Researcher: The nanobody covers a patch of strand and helix on the tail fiber assembly protein of Escherichia coli, where aromatic and aliphatic side chains lie among charged ones.

The target sequence is: MQKYIFSADKNAFFPVELKIAYQESGEWPDDGIEIDDTVAAEFMKEAPEGKYRGVIDGMPAWIDIPPPTHEEQIAAAMRNKLLQP

The starting nanobody is: QVQLVESGGGLVQAGGSLRLSCAASGSTSSINVVGWYRQAPGKERELVAAIFSRSGKTYYADSVKGRFTISRDNAKNTVYLQMNSLKPEDTAVYYCAAHVPISGYLYWGQGTQVTVSS

Folding the sequences together gives this model.
Amino acid sequence: MQKYIFSADKNAFFPVELKIAYQESGEWPDDGIEIDDTVAAEFMKEAPEGKYRGVIDGMPAWIDIPPPTHEEQIAAAMRNKLLQP
Amino acid sequence: QVQLVESGGGLVQAGGSLRLSCAASGSTSSINVVGWYRQAPGKERELVAAIFSRSGKTYYADSVKGRFTISRDNAKNTVYLQMNSLKPEDTAVYYCAAHVPISGYLYWGQGTQVTVSS
Repeated sequence: MQKYIFSADKNAFFPVELKIAYQESGEWPDDGIEIDDTVAAEFMKEAPEGKYRGVIDGMPAWIDIPPPTHEEQIAAAMRNKLLQP
Repeated sequence: QVQLVESGGGLVQAGGSLRLSCAASGSTSSINVVGWYRQAPGKERELVAAIFSRSGKTYYADSVKGRFTISRDNAKNTVYLQMNSLKPEDTAVYYCAAHVPISGYLYWGQGTQVTVSS
């Protein structure tokens, strides 16, 4: 439906439907690239579990979120495992 | 996540005025621009006006320049569209939309009907 450009510098998508307004304001990204509709749909949706959107080689990509630290795991286990053997 | 609610539409005679409101809630600090669009039956949706959050800069379509004014009340998280000298061809459903560049989404309200009778 809507076409987008992606700015790697901003890690952000900009709809072409707003291009005229963005250009008049001076806020249209200089580094924007046209992206395929399927790429836009994939990387604009809610990130898969355990991932966040980052930038690899100028393109959006899903990147693994580091696992919780030992301290975070212990805190969660204490809340939950007080009721478990 | 951003929710938008439009209000202020109605029936008005040609030459009259209306003021539309677009109230935003949720993660409103992420909004970079709010735009008003309109869509008449059988026509494509068109961007009518836009206002940018940081700069305050505005955009107007040629068909409404000099008649419509977009403004923002940051305390109320509300964007207004003052429509003066209304014409029958301004008849449409008016939608506000907010663009959040980091998510990429253009969030939409449900629309408010504006009918201008001759």

Modeller: All structures and binding outcomes here are computed predictions, with nothing measured in an assay. Numbering runs sequentially along each chain, without an antibody scheme. Edits are always to the binder, and each variant is compared with the baseline, the best design so far.

Researcher: In CDR3, Tyr105 rests on the target's Met44 and hydrogen-bonds to its backbone. What does Tyr105Pro do?

Modeller: It scores above the start and becomes the baseline. Proline keeps the Met44 packing without the hydrogen bond, and the binder's Leu106 now meets target Pro15 and Leu18. A stiffer loop may position that leucine better.

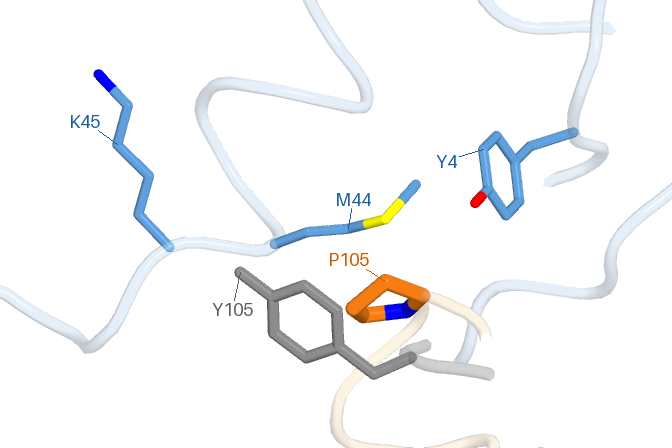
Tyr105Pro beside target Tyr4, Met44 and Lys45, with the old side chain gray, the new one orange and target residues blue. Only one of the repeated predictions is pictured each time, with dashes for its possible hydrogen bonds; the text counts only contacts that most of the models share.

Researcher: In CDR2, Phe52 lies against target Ala21, Tyr22, Ser25 and Glu27, and Tyr59 against Ile20, Ala21 and Glu24. What about Phe52Lys + Tyr59Lys?

Modeller: Predicted binding is far worse, and the complex has no reliable arrangement. Despite the nearby glutamates, flexible lysines probably cover this helix poorly compared with rings, though either edit could be responsible.

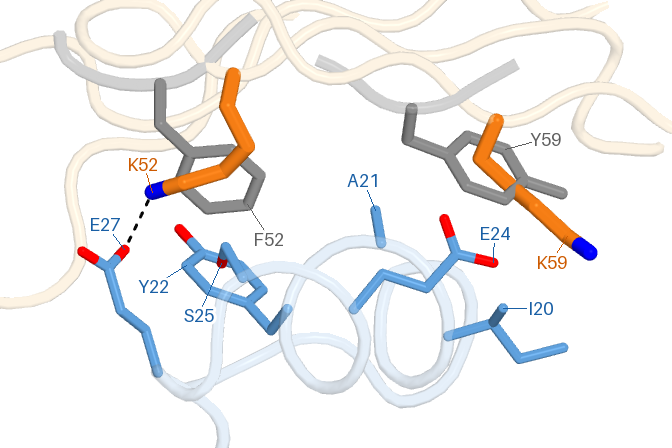
Phe52Lys + Tyr59Lys with target Ala21, Tyr22, Glu24 and Glu27.

Researcher: And Tyr59His, changing only the ring that meets Ile20, Ala21 and Glu24?

Modeller: It scores about level, so the baseline stays. Histidine gives up Ile20, keeps Ala21 and hydrogen-bonds to Glu24. The polar gain may offset the lost packing.

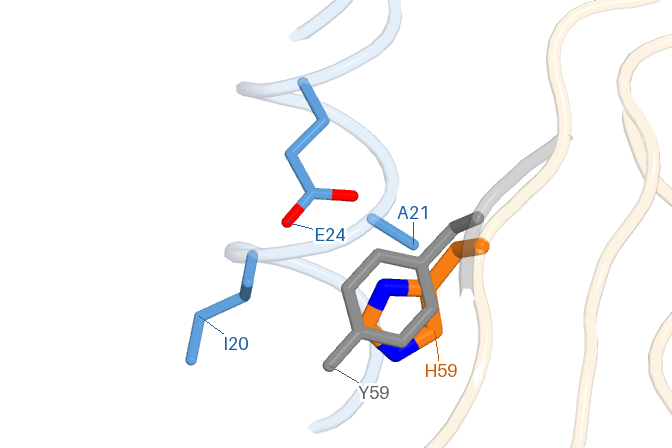
Tyr59His with target Ile20, Ala21 and Glu24.

Researcher: His99 in CDR3 nestles among target Phe14, Pro15, Leu18 and Tyr22, hydrogen-bonding to Tyr22 and the Phe13 backbone. How does His99Trp fare?

Modeller: Far below the baseline, with no dependable placement of the binder. Histidine's compact ring can both donate and accept hydrogen bonds, and the larger indole probably cannot match that fit.

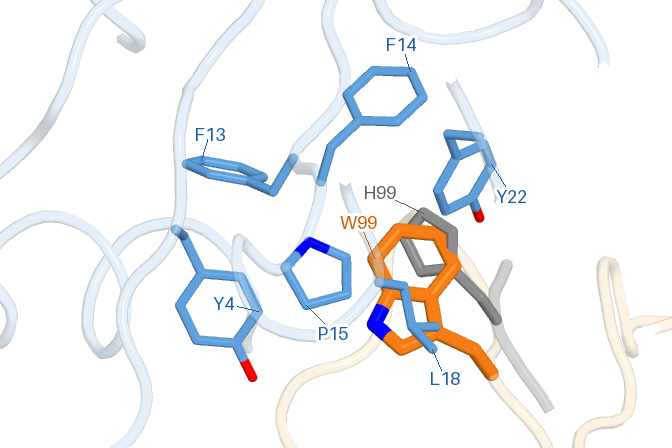
His99Trp among target Phe13, Phe14, Pro15, Leu18 and Tyr22.

Researcher: Val33 in CDR1 leans on the target's Tyr22. What happens with Val33Ala?

Modeller: Predicted binding is essentially unchanged, and valine stays. Alanine still reaches Tyr22, while the binder's Ser55 gains a hydrogen bond to target Glu27. Valine's branches seem dispensable here.

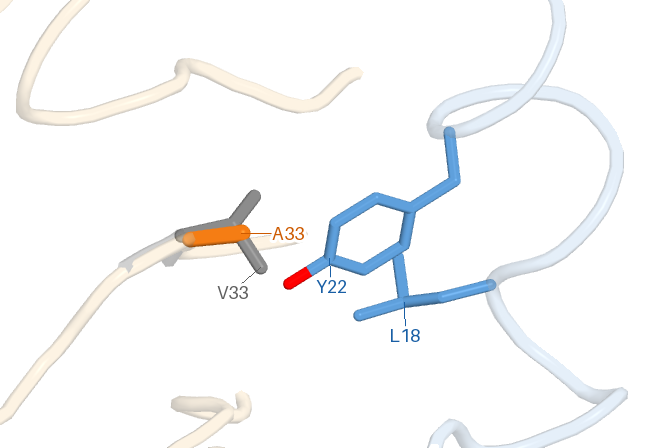
Val33Ala near target Leu18 and Tyr22.

Researcher: Lys57 in CDR2 touches target Ser25 and hydrogen-bonds to its backbone, while Tyr59 covers Ile20, Ala21 and Glu24. What of Lys57Leu + Tyr59Arg?

Modeller: The pair is predicted to bind worse. Leucine touches Ser25 but cannot make the hydrogen bond. Arginine keeps Ala21, loses Ile20 and forms a salt bridge with Glu24, which apparently does not repay the combined losses.

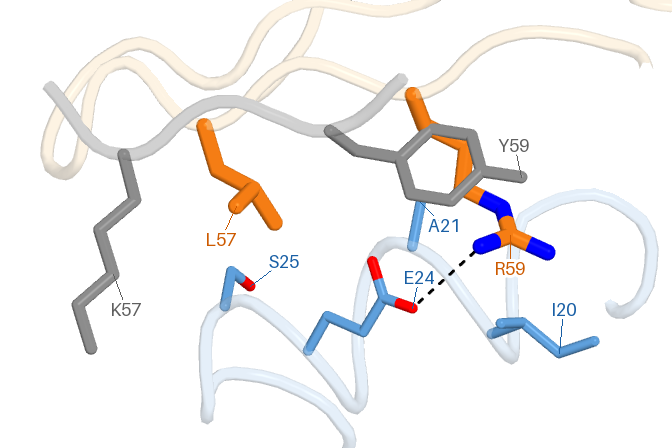
Lys57Leu + Tyr59Arg with target Ile20, Ala21, Glu24 and Ser25.

Researcher: Leu106 in CDR3 sits on target Pro15 and Leu18. How does Leu106Phe compare?

Modeller: It scores below the baseline. Phenylalanine keeps both partners and adds Gln2, and the binder's Arg54 gains a salt bridge with target Glu27. Those added contacts do not explain the decline.

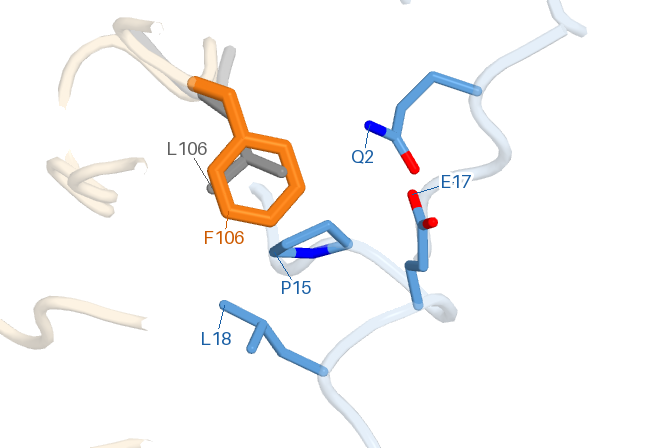
Leu106Phe with target Gln2, Pro15 and Leu18.

Researcher: Also in CDR3, Ile102 hydrogen-bonds through its backbone to target Arg53, and Ser103 grazes Met44 and Arg53. What comes of Ile102Lys + Ser103Val?

Modeller: This variant is predicted to bind far better, and both edits enter the baseline. Lysine retains the Arg53 bond and adds one to the backbone of target Lys10, while valine only brushes Phe13 and Met44. The new bond may anchor the loop, but valine could also shape it, so neither gets sole credit.

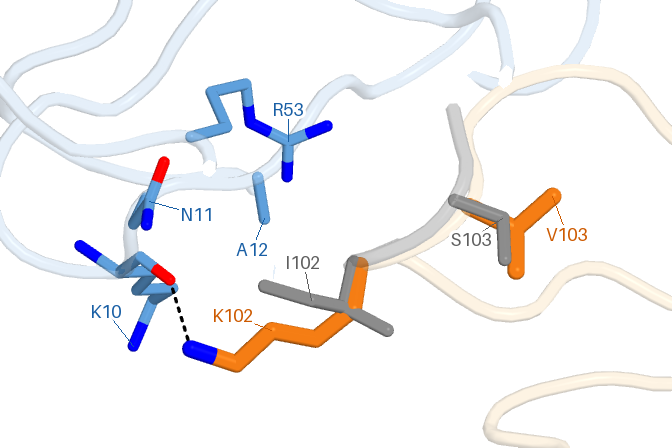
Ile102Lys + Ser103Val near target Lys10, Asn11, Ala12 and Arg53.

Researcher: Pro101 in CDR3 lies on target Phe14 and makes a backbone-to-backbone hydrogen bond with Phe13. Lys102 holds Lys10 and Arg53. What about Pro101Gly + Lys102Asn?

Modeller: The variant falls far below the baseline. Glycine merely skims Ala12 and Phe13. Asparagine touches Ala12 and keeps the Arg53 bond, but misses Lys10. The binder's Asn32 also loses its bond to target Glu27, while the Leu106 backbone gains one to Tyr4. The loop probably loosens and shifts along the strand.

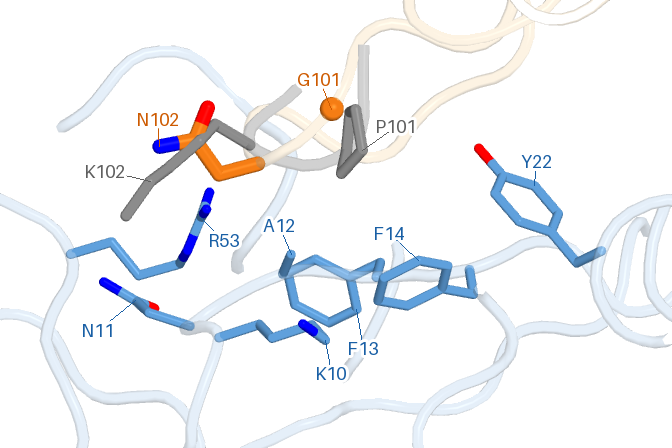
Pro101Gly + Lys102Asn with target Lys10, Ala12, Phe13, Phe14 and Arg53.

Researcher: Take His99Trp + Lys102Gln, replacing the histidine between target Phe13 and Tyr22 and the lysine that reaches Lys10.

Modeller: It is predicted to bind far worse, with no trustworthy pose. His99Trp alone had that effect on an earlier baseline, so this says little about glutamine.

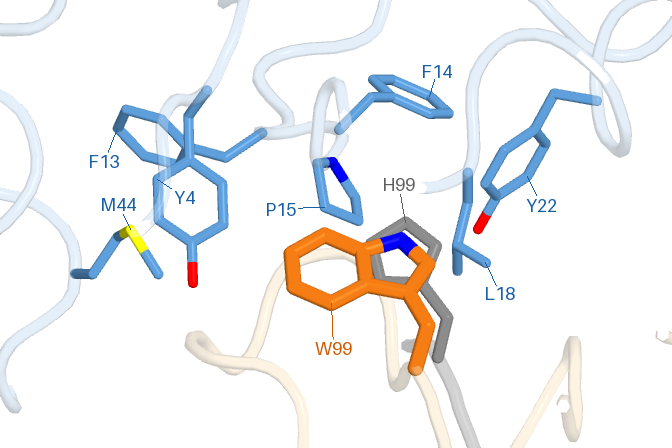
His99Trp from this pair, with target Phe13, Phe14, Pro15, Leu18 and Tyr22.

Researcher: What does Pro101Gly do alone, where proline meets target Phe13 and Phe14?

Modeller: By itself it scores far below the baseline. Glycine makes no lasting contact, and the bonds from Lys102 to target Lys10 and from Asn32 to Glu27 disappear. The binder's Leu106 and Trp108 reach target Tyr4 and Gln2 instead. Proline probably supplies both a surface for Phe14 and the rigidity that aligns its neighbours.

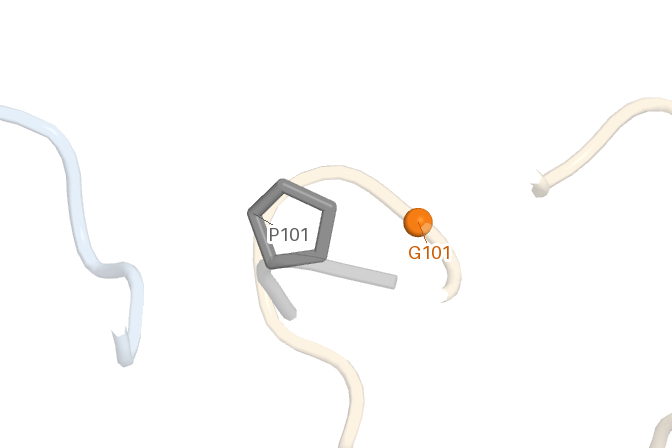
Pro101Gly, with the old binder laid onto the new pose and no target residue close enough to draw.

Researcher: Gly104 in CDR3 lightly touches target Tyr4, Phe13, Pro15 and Met44, and Tyr59 still lies on Ile20, Ala21 and Glu24. How does Tyr59Leu + Gly104Leu do?

Modeller: Far worse in predicted binding, and the binder's position becomes uncertain. Glycine's light contacts may reflect a tight space with no room for leucine, although losing the ring at 59 could also matter.

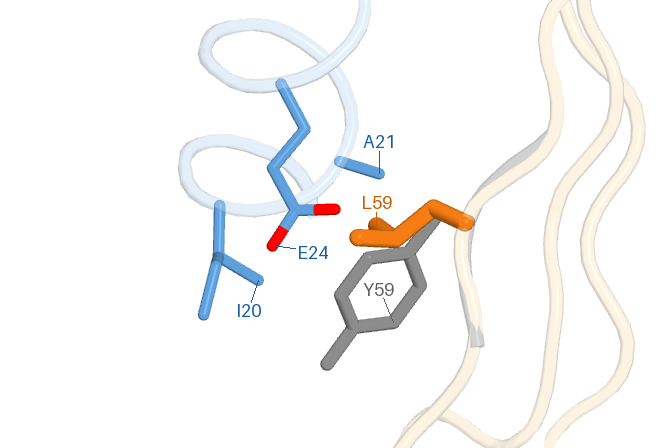
Tyr59Leu near target Ile20, Ala21 and Glu24, with the variant laid onto the earlier design's pose.

Researcher: What about Gly104Val + Leu106Val? The glycine skirts that same cluster, and the leucine now rests just on target Pro15.

Modeller: This scores far below the baseline and yields no convincing complex. Branched valine may crowd the cluster or prevent a turn that glycine allows, and the shorter side chain at 106 may miss Pro15.

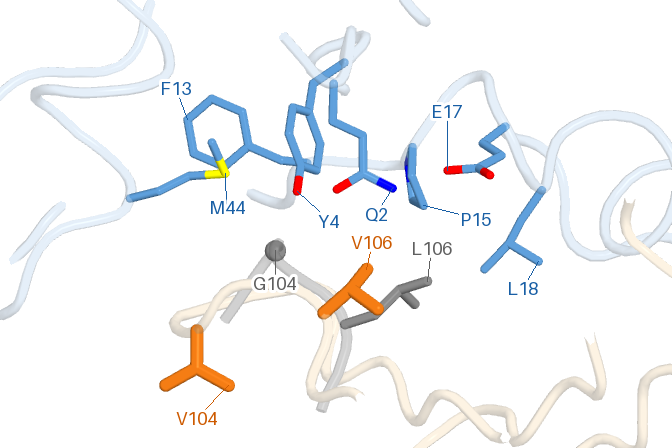
Gly104Val + Leu106Val with target Tyr4, Phe13, Pro15, Leu18 and Met44.

Researcher: Lys102 bonds to target Lys10 and Arg53, and Pro105 sits on Met44. What follows from Lys102Ile + Pro105Phe?

Modeller: A large drop in predicted binding. Isoleucine keeps the backbone bond to Arg53 but loses Lys10, and phenylalanine still meets Met44. Giving up both the lysine's reach and the proline's constraint plausibly undoes earlier gains, in unknown proportions.

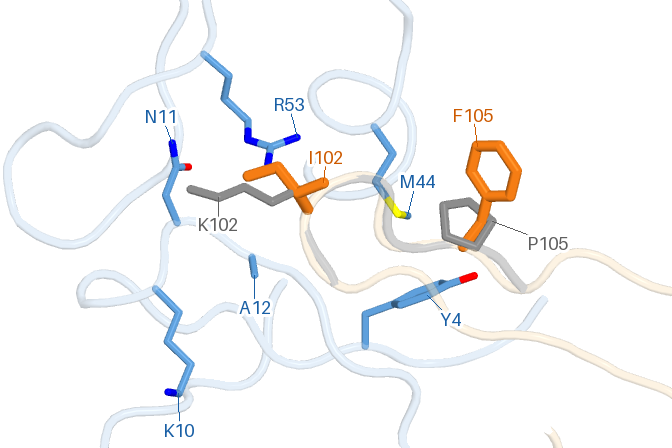
Lys102Ile + Pro105Phe with target Lys10, Met44 and Arg53.

Researcher: Consider Tyr59Ile + Gly104Met, replacing the ring beside target Ile20, Ala21 and Glu24 and the glycine near Phe13 and Met44.

Modeller: The pair ends up far below the baseline, without a credible binding arrangement. Even flexible methionine may be too large at 104, but the accompanying edit again prevents a firm assignment.

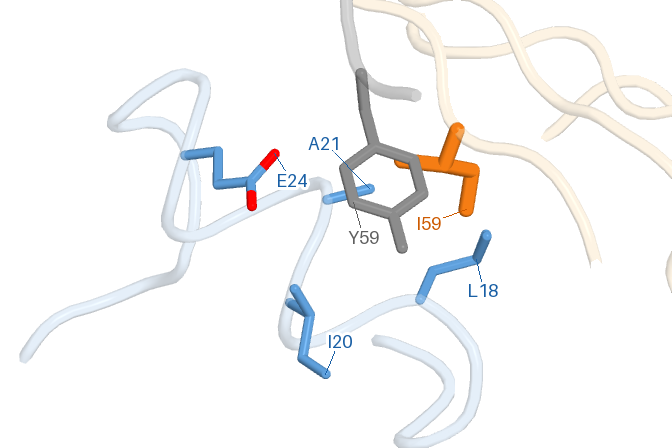
Tyr59Ile with target Leu18, Ile20, Ala21 and Glu24.

Researcher: How about Lys57Ser + His99Arg? Lys57 bonds to the backbone of target Ser25, and His99 to Tyr22 and the Phe13 backbone.

Modeller: It is predicted to bind far worse, and no pose can be trusted. Long, charged arginine probably suits this largely hydrophobic hollow no better than tryptophan. Shortening Lys57 may contribute too.

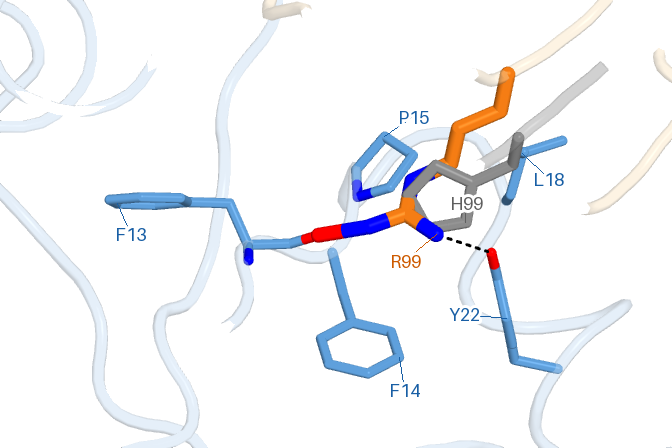
His99Arg among target Phe13, Phe14, Pro15, Leu18 and Tyr22.

Researcher: Asn32 in CDR1 hydrogen-bonds to target Tyr22 and Glu27, and Tyr59 touches Ile20, Ala21 and Glu24. What does Asn32Ala + Tyr59His give?

Modeller: It scores above the baseline and replaces it. Alanine only grazes Tyr22, while histidine sits on Ala21 and hydrogen-bonds to Glu24. Elsewhere the binder loses Arg45's salt bridge to target Glu17, Phe52's contact with Glu27 and Lys57's bond to Ser25, so the contacts hardly explain the gain. Tyr59His was neutral on an earlier baseline, but Asn32Ala is never tested alone.

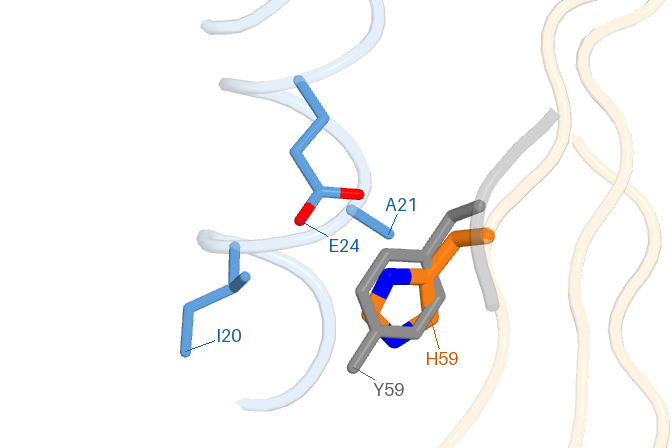
Tyr59His from this pair, with target Ile20, Ala21 and Glu24.

Researcher: Val103 in CDR3 just brushes target Phe13 and Met44. What about Val103Met?

Modeller: It scores far below the baseline. Methionine touches the same residues faintly, along with Arg53, which leaves the drop unexplained. Perhaps compact valine supports the loop's shape better.

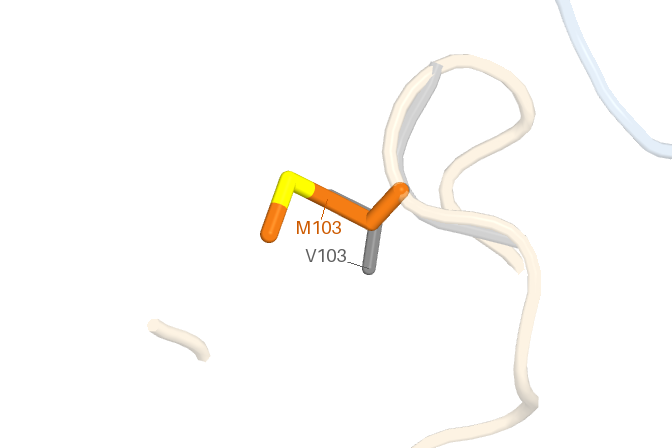
Val103Met, with no target residue close enough to draw.

Researcher: Which design is best overall?

Modeller: The one carrying Asn32Ala + Tyr59His + Ile102Lys + Ser103Val + Tyr105Pro. It is predicted to bind far better than the start, with a confidently modelled interface.

Its sequence is: QVQLVESGGGLVQAGGSLRLSCAASGSTSSIAVVGWYRQAPGKERELVAAIFSRSGKTHYADSVKGRFTISRDNAKNTVYLQMNSLKPEDTAVYYCAAHVPKVGPLYWGQGTQVTVSS

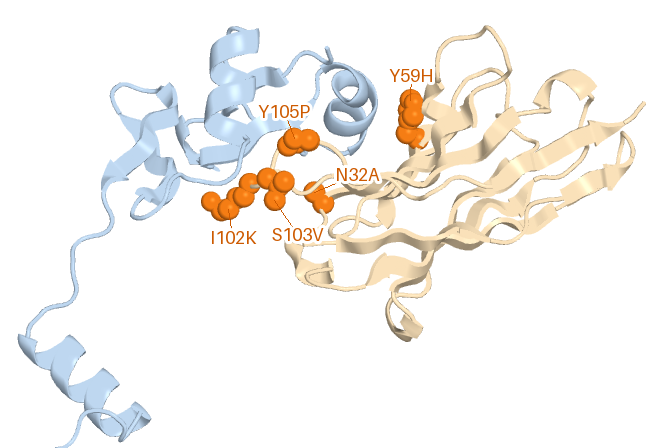
The whole final complex, with the target pale blue, the binder pale orange and side chains that differ from the start as orange spheres.

Researcher: So what does this target want from a binder?

Modeller: The predictions favor a firmly shaped CDR3 along the target's strand. His99 supplies a compact, hydrogen-bonding ring between target Phe13 and Tyr22, and Pro101 covers Phe14 while pairing with the Phe13 backbone. Lys102, long enough to reach the backbone of target Lys10, is favored together with a compact Val103. Pro105 suits Met44, and leucine is preferred to phenylalanine at 106. Glycine is the safest choice at 104, although its replacements all come with other edits.

Along the target's helix, the predictions favor keeping rings: Phe52 over Ala21 and Tyr22, and histidine or tyrosine at 59 beside Glu24. Small side chains suffice at 32 and 33. Framework Tyr37 and Leu47 meet target Glu17 and Leu18, and Ser55 and Lys57 meet Glu27 and Ser25, though no variant isolates their contributions.

The predictions argue against bulk at 99, 103 and probably 104, against glycine at 101, and against trading the CDR2 rings for long positive side chains merely because the target has glutamates nearby.